Shaping a nanobody interface against a sulfate-transporting ATPase

The target is a sulfate-transporting ATPase from Halobacteria: MRIEATDVRKTYGDVTALDGLSLSIPSGSTFGIIGTNGAGKSTLFRLLVGHDRPDAGTVSVGGVDVTEDGRQVRECVGYLPEHVGFPDGLTGREVLGVHRAIRGLPRDGRTAEAIERVGLTAAEADRRVSGYSNGMCRRLGLATVLLPDPDVLILDEPTAGLDPRGVDEFHAIVEGIATETDATVVFCSHVLGEVERLWDRAAVLHARRVRASGPVDELAAAETEGAAEPDGDEAGETGRDGLRAAFREAVGDDAARRSTADREEVAP

The starting binder is a nanobody: QLQLVESGGGLVQAGGSLRLSCTASGSVNMFGWFRQGPGKEREFVAVISTRLGNAYYVDSVKGRFTISRDNAKNTLYLQMNSLKSEDTAVYYCAALKNIVVFQDYWGKGTRVTVSS

Predicted starting complex, target first:
Amino acid sequence: MRIEATDVRKTYGDVTALDGLSLSIPSGSTFGIIGTNGAGKSTLFRLLVGHDRPDAGTVSVGGVDVTEDGRQVRECVGYLPEHVGFPDGLTGREVLGVHRAIRGLPRDGRTAEAIERVGLTAAEADRRVSGYSNGMCRRLGLATVLLPDPDVLILDEPTAGLDPRGVDEFHAIVEGIATETDATVVFCSHVLGEVERLWDRAAVLHARRVRASGPVDELAAAETEGAAEPDGDEAGETGRDGLRAAFREAVGDDAARRSTADREEVAP
Amino acid sequence: QLQLVESGGGLVQAGGSLRLSCTASGSVNMFGWFRQGPGKEREFVAVISTRLGNAYYVDSVKGRFTISRDNAKNTLYLQMNSLKSEDTAVYYCAALKNIVVFQDYWGKGTRVTVSS
Repeated sequence: MRIEATDVRKTYGDVTALDGLSLSIPSGSTFGIIGTNGAGKSTLFRLLVGHDRPDAGTVSVGGVDVTEDGRQVRECVGYLPEHVGFPDGLTGREVLGVHRAIRGLPRDGRTAEAIERVGLTAAEADRRVSGYSNGMCRRLGLATVLLPDPDVLILDEPTAGLDPRGVDEFHAIVEGIATETDATVVFCSHVLGEVERLWDRAAVLHARRVRASGPVDELAAAETEGAAEPDGDEAGETGRDGLRAAFREAVGDDAARRSTADREEVAP
Repeated sequence: QLQLVESGGGLVQAGGSLRLSCTASGSVNMFGWFRQGPGKEREFVAVISTRLGNAYYVDSVKGRFTISRDNAKNTLYLQMNSLKSEDTAVYYCAALKNIVVFQDYWGKGTRVTVSS
């Protein structure tokens, strides 16, 4: 499904969370959103899943305006938040059973399929989640999001707090989903190395707006053309360094200049 | 801070019935019941979505226990029928903030004792 945001504004009390944001995410793409905390990412995701309404502008998923039918949008969108947790005394399989049943999804083998897709064994799924590693908890969280077979998958800082092995394992699972399905995958991170490995296209979100957007290779090339002409070729480093430089340029020292009013966002 | 208050526990004969209540100090998206038997770990019993009314039960209580809610009163109920000695436990109410990320709020518990 395609995602379109046009001149989106959102304010909570006297705090501006989005200030004229426009974004286009192609259907079936792997799309990265790069931004610091307080840049408007959480607000954008709440609008994309239909949990909130823009004050101005429009947001659509698969041609459906989120303000007209937020429930229809939520049926097509899977959202994995940064912090994932599960009640004491549940097994991984029971977590999936709860999520399936509460959403009214049929008992058609989807739980077993979700377990397999996130690389949990049947034995691991039958263990209590209190014994899971952070990486296993994150993969179980992804499995819950996959249960409805979503057309859009939104991953909010999904590797935060994982060790390098857990990061690599999670990336491999996401890469498998992106290659094996027609799902649109949106991956939010402030870690630029993750952006360049997985993403076809990216946007830099800063100060409540999109500051740069496009194919990752073109973002890297535009940065290189704007710099002093070097004599050597650094094609691999140029691509990664270019996107990093674009991010730094977009976000600068604004974090050091933020006031209390600018850094606060309303969370659900 | 969200607060949960359980009530309705007590002593009951096997085969009997008991109704537990849990009142929340504010709005809650999902409620659940958990229990901890003597010398055991806390285990899941039932959960309900307050918006959709869909419920899920552990197999050992299906057909005997019914979870329900009164959204106007922010109150969760557990109707327990055909009670067995194995149902003897401290029953805890829990509030679940959203479908993917649980931010657990727990009551202090109410004791249910099923005598033979």

The site centers on a target helix running from Arg93 to Arg103 and the preceding loop, Pro81 to Leu90, with target Arg107 and Arg128 nearby. Numbering is sequential along each chain and follows no antibody scheme. Residues belong to the binder unless marked as the target's. All structures and effects on binding described here come from computation, and none has been measured in a laboratory. Each candidate is compared with the reference, the best design so far, beginning with the starting nanobody.

The first candidate combines p.Asn54Phe and p.Lys97Leu. Asn54 rests against target Ile102 and hydrogen-bonds to its backbone, while Lys97 has no steady partner. The pair is predicted to diminish binding. No reliable pose emerges, so the loss of the Asn54 bond is only a possible cause.

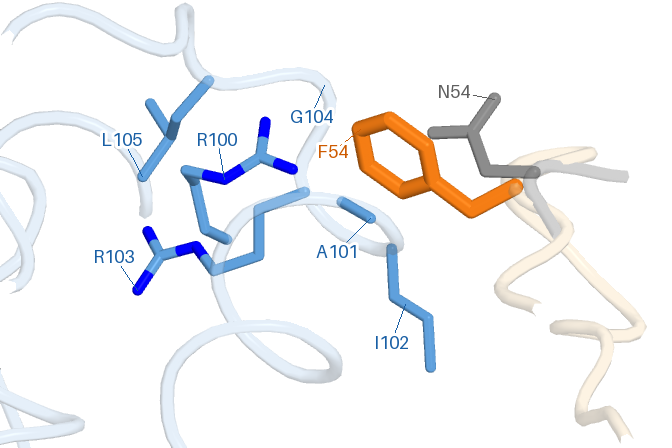
The p.Asn54Phe substitution is overlaid on the earlier pose near target Ala101 and Ile102, with the old side chain gray, the new one orange and target residues blue. In every panel, a dashed line is a polar contact in that particular model; a bond that most other predictions lack is treated as absent in the text.

Next, p.Val101Asn replaces a valine that touches target Pro81, His83 and Val84. Predicted affinity rises, and this becomes the reference. Asn101 only grazes target Pro81, but contacts shift elsewhere: Phe44 gains a backbone hydrogen bond with target Gly89 and Tyr56 reaches target Glu94, while Ile99 loses its bond to target His99. Releasing the valine's contacts may let the nanobody settle differently.

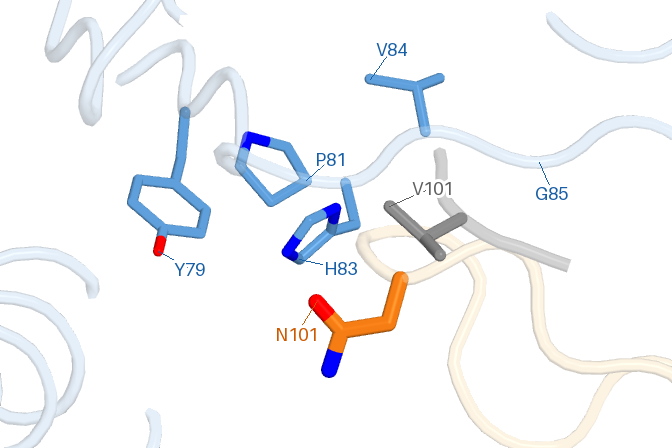
The p.Val101Asn substitution is shown beside target Pro81, His83 and Val84.

In p.Asn54Leu with p.Tyr56Phe, the outgoing asparagine now bonds to the backbone of target Ala101, and the tyrosine lies against target Glu94 and Gly97. The candidate comes out far behind in the prediction and cannot be placed with confidence. A hydrophobic side chain again removes the hydrogen bond at position 54, although either substitution could be responsible.

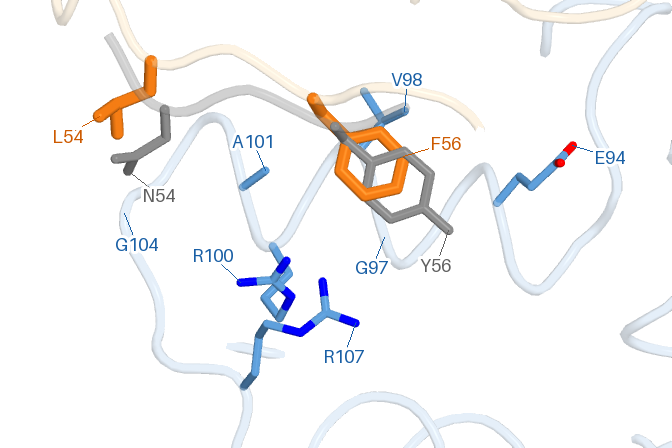
The p.Tyr56Phe and p.Asn54Leu substitutions appear with target Glu94, Gly97 and Ala101.

Another candidate carries p.Met30Ala and p.Phe102Leu. Met30 touches target Val98 and Ile102, and Phe102 touches target Gly85, Phe86 and His99. The combination is computed to be favorable, and both substitutions are kept. Ala30 retains target Ile102, while Leu102 sits among target Pro87, Val98 and His99. Ile99 regains its backbone bond, and Gln103 reaches target Pro87. Smaller side chains may fit better against the helix and loop, though their separate contributions are unknown.

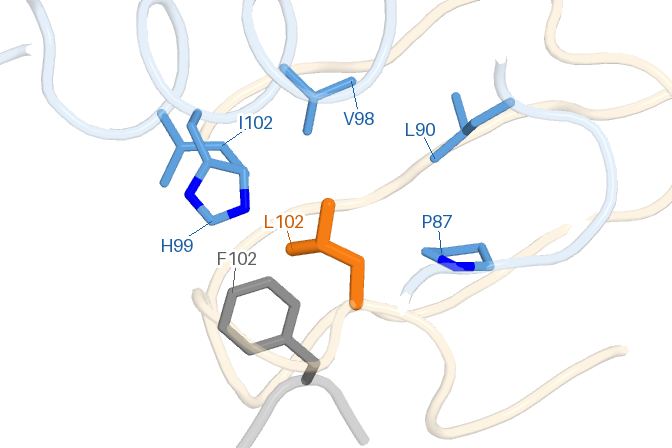
The p.Phe102Leu substitution is shown near target Pro87, Val98 and His99, with the old binder overlaid on the new pose.

The substitutions p.Tyr56Thr and p.Ile99Val follow. Tyr56 covers target Glu94, Gly97 and Val98; Ile99 touches target His99 and Arg103 and bonds to the former through its backbone. Predicted affinity falls sharply, with no dependable pose. Threonine is probably too short to cover the same stretch of helix, but the valine may also contribute.

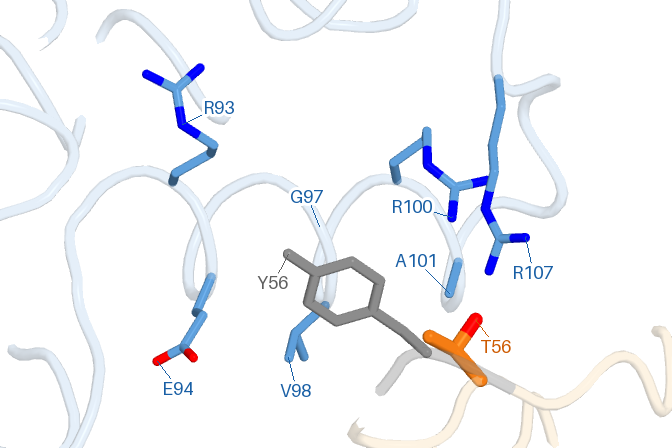
The p.Tyr56Thr substitution appears beside target Glu94, Gly97 and Val98.

With p.Ala30Tyr and p.Leu102Asn, the residues replaced are the alanine against target Ile102 and the leucine among target Pro87, Val98 and His99. This is computed to be strongly unfavorable. The binder's placement is uncertain, but tyrosine could crowd the helix, and asparagine would bring a polar amide into a largely nonpolar patch.

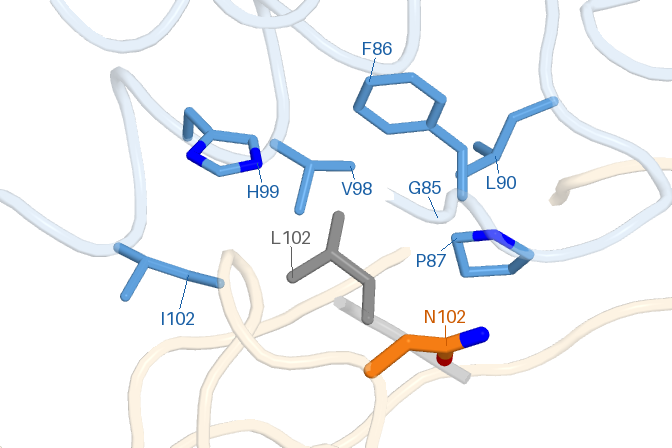
The p.Leu102Asn substitution is overlaid on the earlier pose among target Pro87, Val98 and His99.

On its own, p.Ile99Asn replaces the side chain lying against target His99 and Arg103. It is predicted to diminish binding. Asn99 keeps the backbone bond but loses that packing, and Arg42 loses its backbone bond to target Arg128. A side chain branched at its first carbon, like isoleucine, may support this binder loop better.

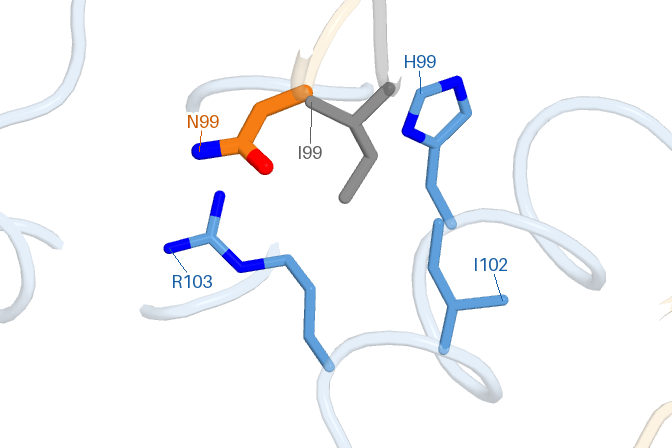
The p.Ile99Asn substitution is drawn with target His99, Ile102 and Arg103.

The same isoleucine changes in p.Ile99Trp, joined by p.Ala55Phe at an alanine that just brushes target Ala101 and Arg107. The candidate comes out behind in the prediction. Trp99 keeps the backbone bond but shifts its packing to target Ile102, and Phe55 makes little contact. The added bulk apparently fails to replace what isoleucine supplies.

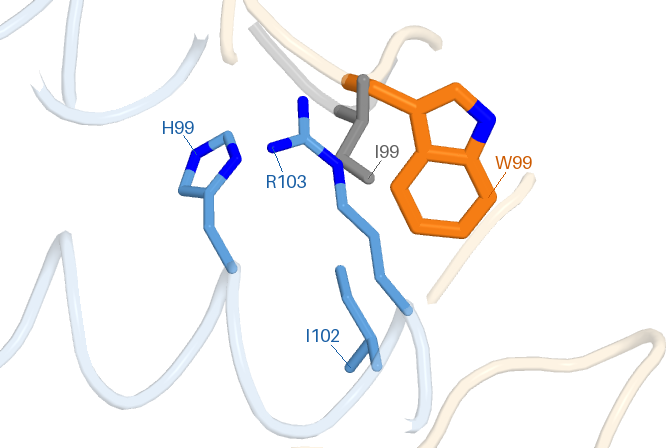
The p.Ile99Trp substitution appears near target His99, Ile102 and Arg103.

Next come p.Ser49Ala and p.Leu52Trp. Ser49 rests on target Ile102, and Leu52 skims target Ile102, Arg103 and Gly104. Predicted affinity falls steeply. With no trustworthy pose, contacts cannot explain the result, although crowding by tryptophan and loss of the serine hydroxyl are both plausible.

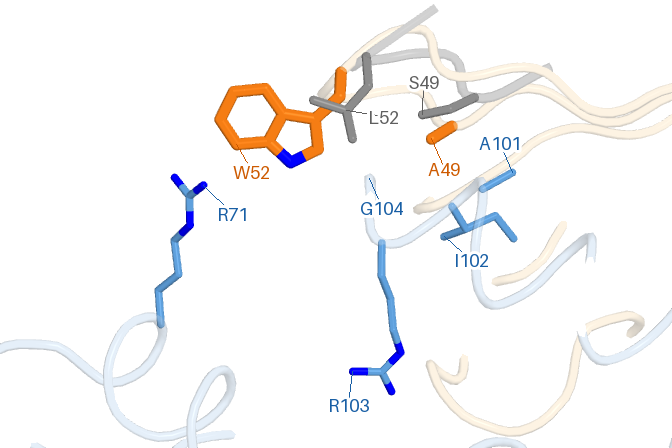
The p.Leu52Trp and p.Ser49Ala substitutions are shown with target Ile102, Arg103 and Gly104.

The pair p.Tyr56His and p.Gln103Val alters the ring over target Glu94, Gly97 and Val98 and the glutamine against target Pro87. It is predicted to diminish binding greatly. His56 no longer reaches target Glu94, Val103 has no stable contact, and the backbone bonds from Arg42 and Phe44 to target Arg128 and Gly89 disappear. These local losses seem to unseat another part of the interface.

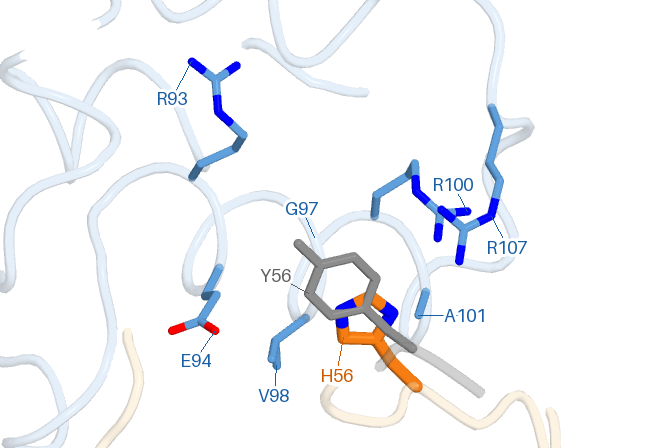
The p.Tyr56His substitution is drawn beside target Glu94, Gly97 and Val98.

In p.Ser49Asn with p.Ile99Ser, the old residues touch target Ile102 and target His99 and Arg103, respectively. The candidate comes out far behind in the prediction. Asn49 adds a hydrogen bond to the backbone of target Ile102, but Ser99 loses the packing and moves its backbone bond to target Arg103. Arg42 and Phe44 again lose their bonds. Removing the branched side chain at 99 is a likely contributor, given p.Ile99Asn.

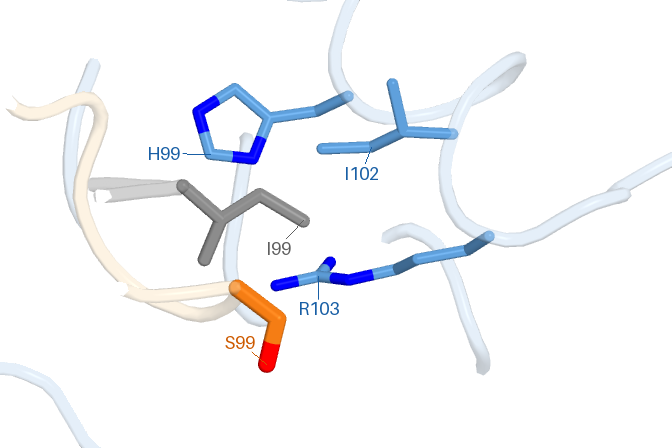
The p.Ile99Ser substitution is shown with target His99, Ile102 and Arg103.

The next candidate pairs p.Ser49Asn, at the serine against target Ile102, with p.Asp104Ala, at an aspartate lacking steady contact. It is predicted to boost binding and becomes the reference. Asn49 both touches target Ile102 and bonds to its backbone, Ala104 takes over target Pro87 from Gln103, and Asn101 bonds to the backbone of target His83. An amide suits exposed backbone and a methyl group suits a proline ring, so either substitution may help.

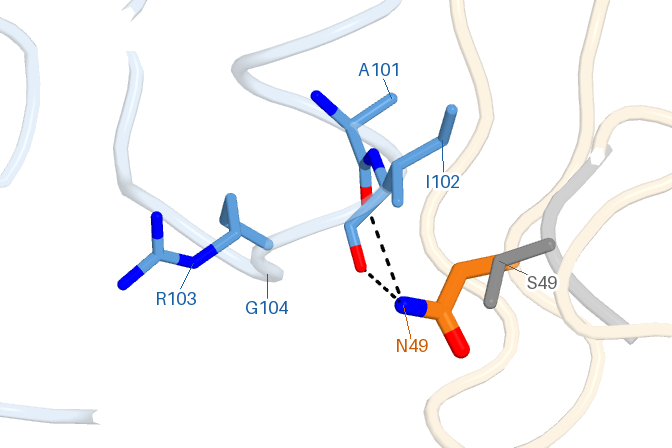
The p.Ser49Asn substitution appears beside target Ala101, Ile102 and Arg103.

Now p.Tyr56Thr accompanies p.Asn98Leu. Tyr56 still covers target Glu94, Gly97 and Val98, whereas Asn98 has no regular partner. The pair is computed to be unfavorable. Thr56 hydrogen-bonds to target Arg100 and Leu98 meets target Ile102 and Arg103, but these gains apparently do not repay the lost aromatic packing.

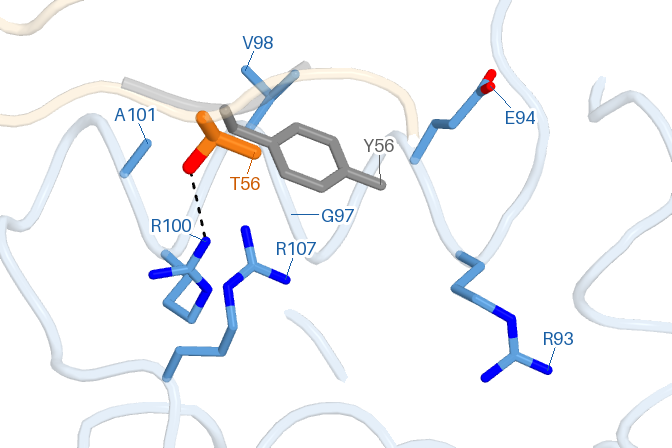
The p.Tyr56Thr substitution is shown with target Glu94, Val98 and Arg100.

Alone, p.Asn98Ser changes that same unengaged asparagine. Predicted affinity falls. Ser98 also lacks steady contact, and although Phe34 and Trp106 reach target Pro87, the contacts do not explain the decline.

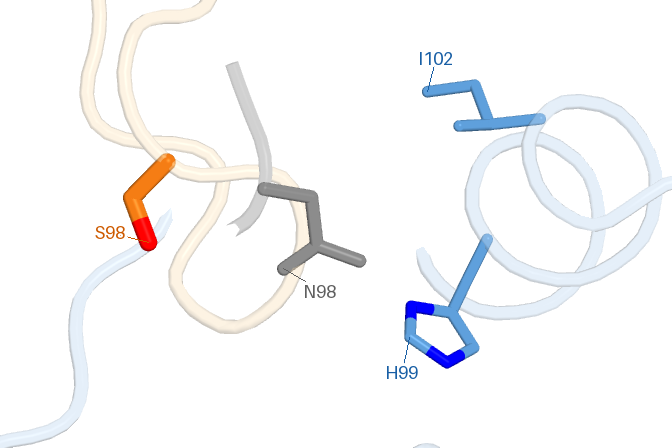
The p.Asn98Ser substitution is drawn near target His99 and Ile102.

Another candidate combines p.Ala55Thr and p.Ile99Thr. Ala55 lightly touches target Arg107, and in the present reference Ile99 has no steady contact. The pair comes out ahead in the prediction and is carried forward. Thr55 makes a backbone hydrogen bond to target Arg107, while Thr99 and Val100 make backbone bonds to target His99. Asn54 and Asn98 settle against target Ala101 and Ile102, respectively. Threonine retains isoleucine's branching, which may help shape the loop, but neither substitution is tested alone.

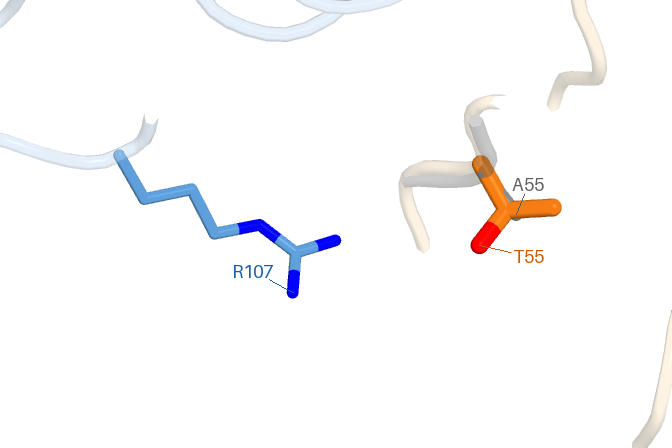
The p.Ala55Thr substitution appears beside target Arg107.

The substitutions p.Thr55Tyr and p.Leu102Val replace the threonine bonded to target Arg107 and the leucine touching target Pro87, Val95, Val98 and His99. They are computed to be highly unfavorable. Tyr55 preserves the backbone bond, but Val102 loses target Val95, Tyr56 loses target Val98 and Phe34 loses target Gly89. Valine may be too short for this hollow, though an effect of Tyr55 cannot be excluded.

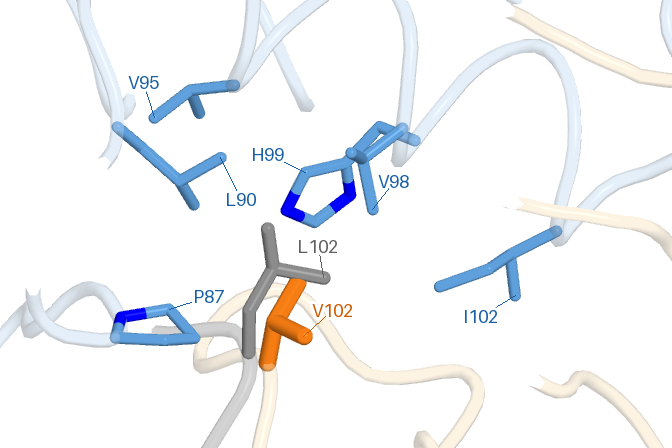
The p.Leu102Val substitution is shown among target Pro87, Val95, Val98 and His99.

In p.Tyr56Phe with p.Asn98Arg, the old ring covers target Glu94, Gly97 and Val98, and the asparagine touches target Ile102. Predicted affinity is essentially unchanged, so the reference stays. Phe56 keeps the ring's contacts, while Arg98 retains target Ile102 but approaches the like charge of target Arg103. The tyrosine hydroxyl appears dispensable, which points toward p.Asn54Leu as the likelier problem in the earlier pairing with p.Tyr56Phe.

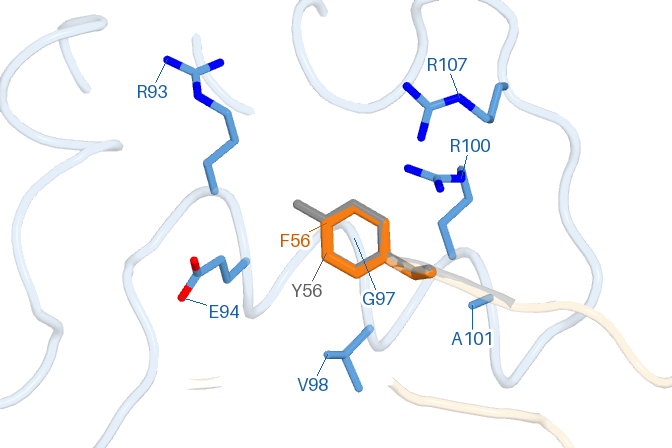
The p.Tyr56Phe substitution is drawn with target Glu94, Gly97 and Val98.

The best design overall carries p.Met30Ala, p.Ser49Asn, p.Ala55Thr, p.Ile99Thr, p.Val101Asn, p.Phe102Leu and p.Asp104Ala. It comes out far ahead of the starting nanobody in the prediction, with a confidently modelled interface.

Its sequence is: QLQLVESGGGLVQAGGSLRLSCTASGSVNAFGWFRQGPGKEREFVAVINTRLGNTYYVDSVKGRFTISRDNAKNTLYLQMNSLKSEDTAVYYCAALKNTVNLQAYWGKGTRVTVSS

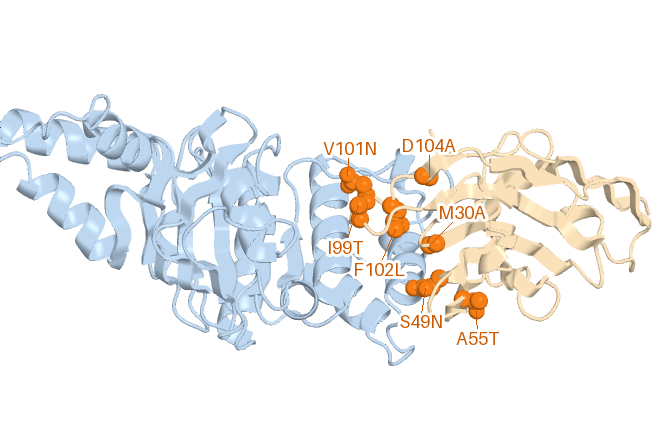
The whole complex shows the target in pale blue and the binder in pale orange, with side chains that differ from the start as orange spheres.

Against this target, the predictions favor closely fitted nonpolar contacts surrounded by hydrogen bonds involving backbone. The packing comes from a six-membered aromatic ring at 56 along the target helix, leucine at 102 between target Pro87 and that helix, and Phe44 and Val47 against target Val98. Small alanines suit 30 and 104, though each is introduced with a partner substitution. Around these, the predictions favor asparagines at 49 and 101 to bond with target backbone, threonines at 55 and 99, and retention of the Glu41 salt bridge and Arg42 backbone bond to target Arg128 and the Phe44 bond to target Gly89.

The clearest substitutions to avoid are asparagine at 99 and serine at 98, each computed to be unfavorable alone. Paired substitutions also argue, less directly, against hydrophobic residues at 54, bulky aromatics at 30, 52, 55 or 99, serine at 99, threonine or histidine at 56, and a shorter or polar side chain at 102.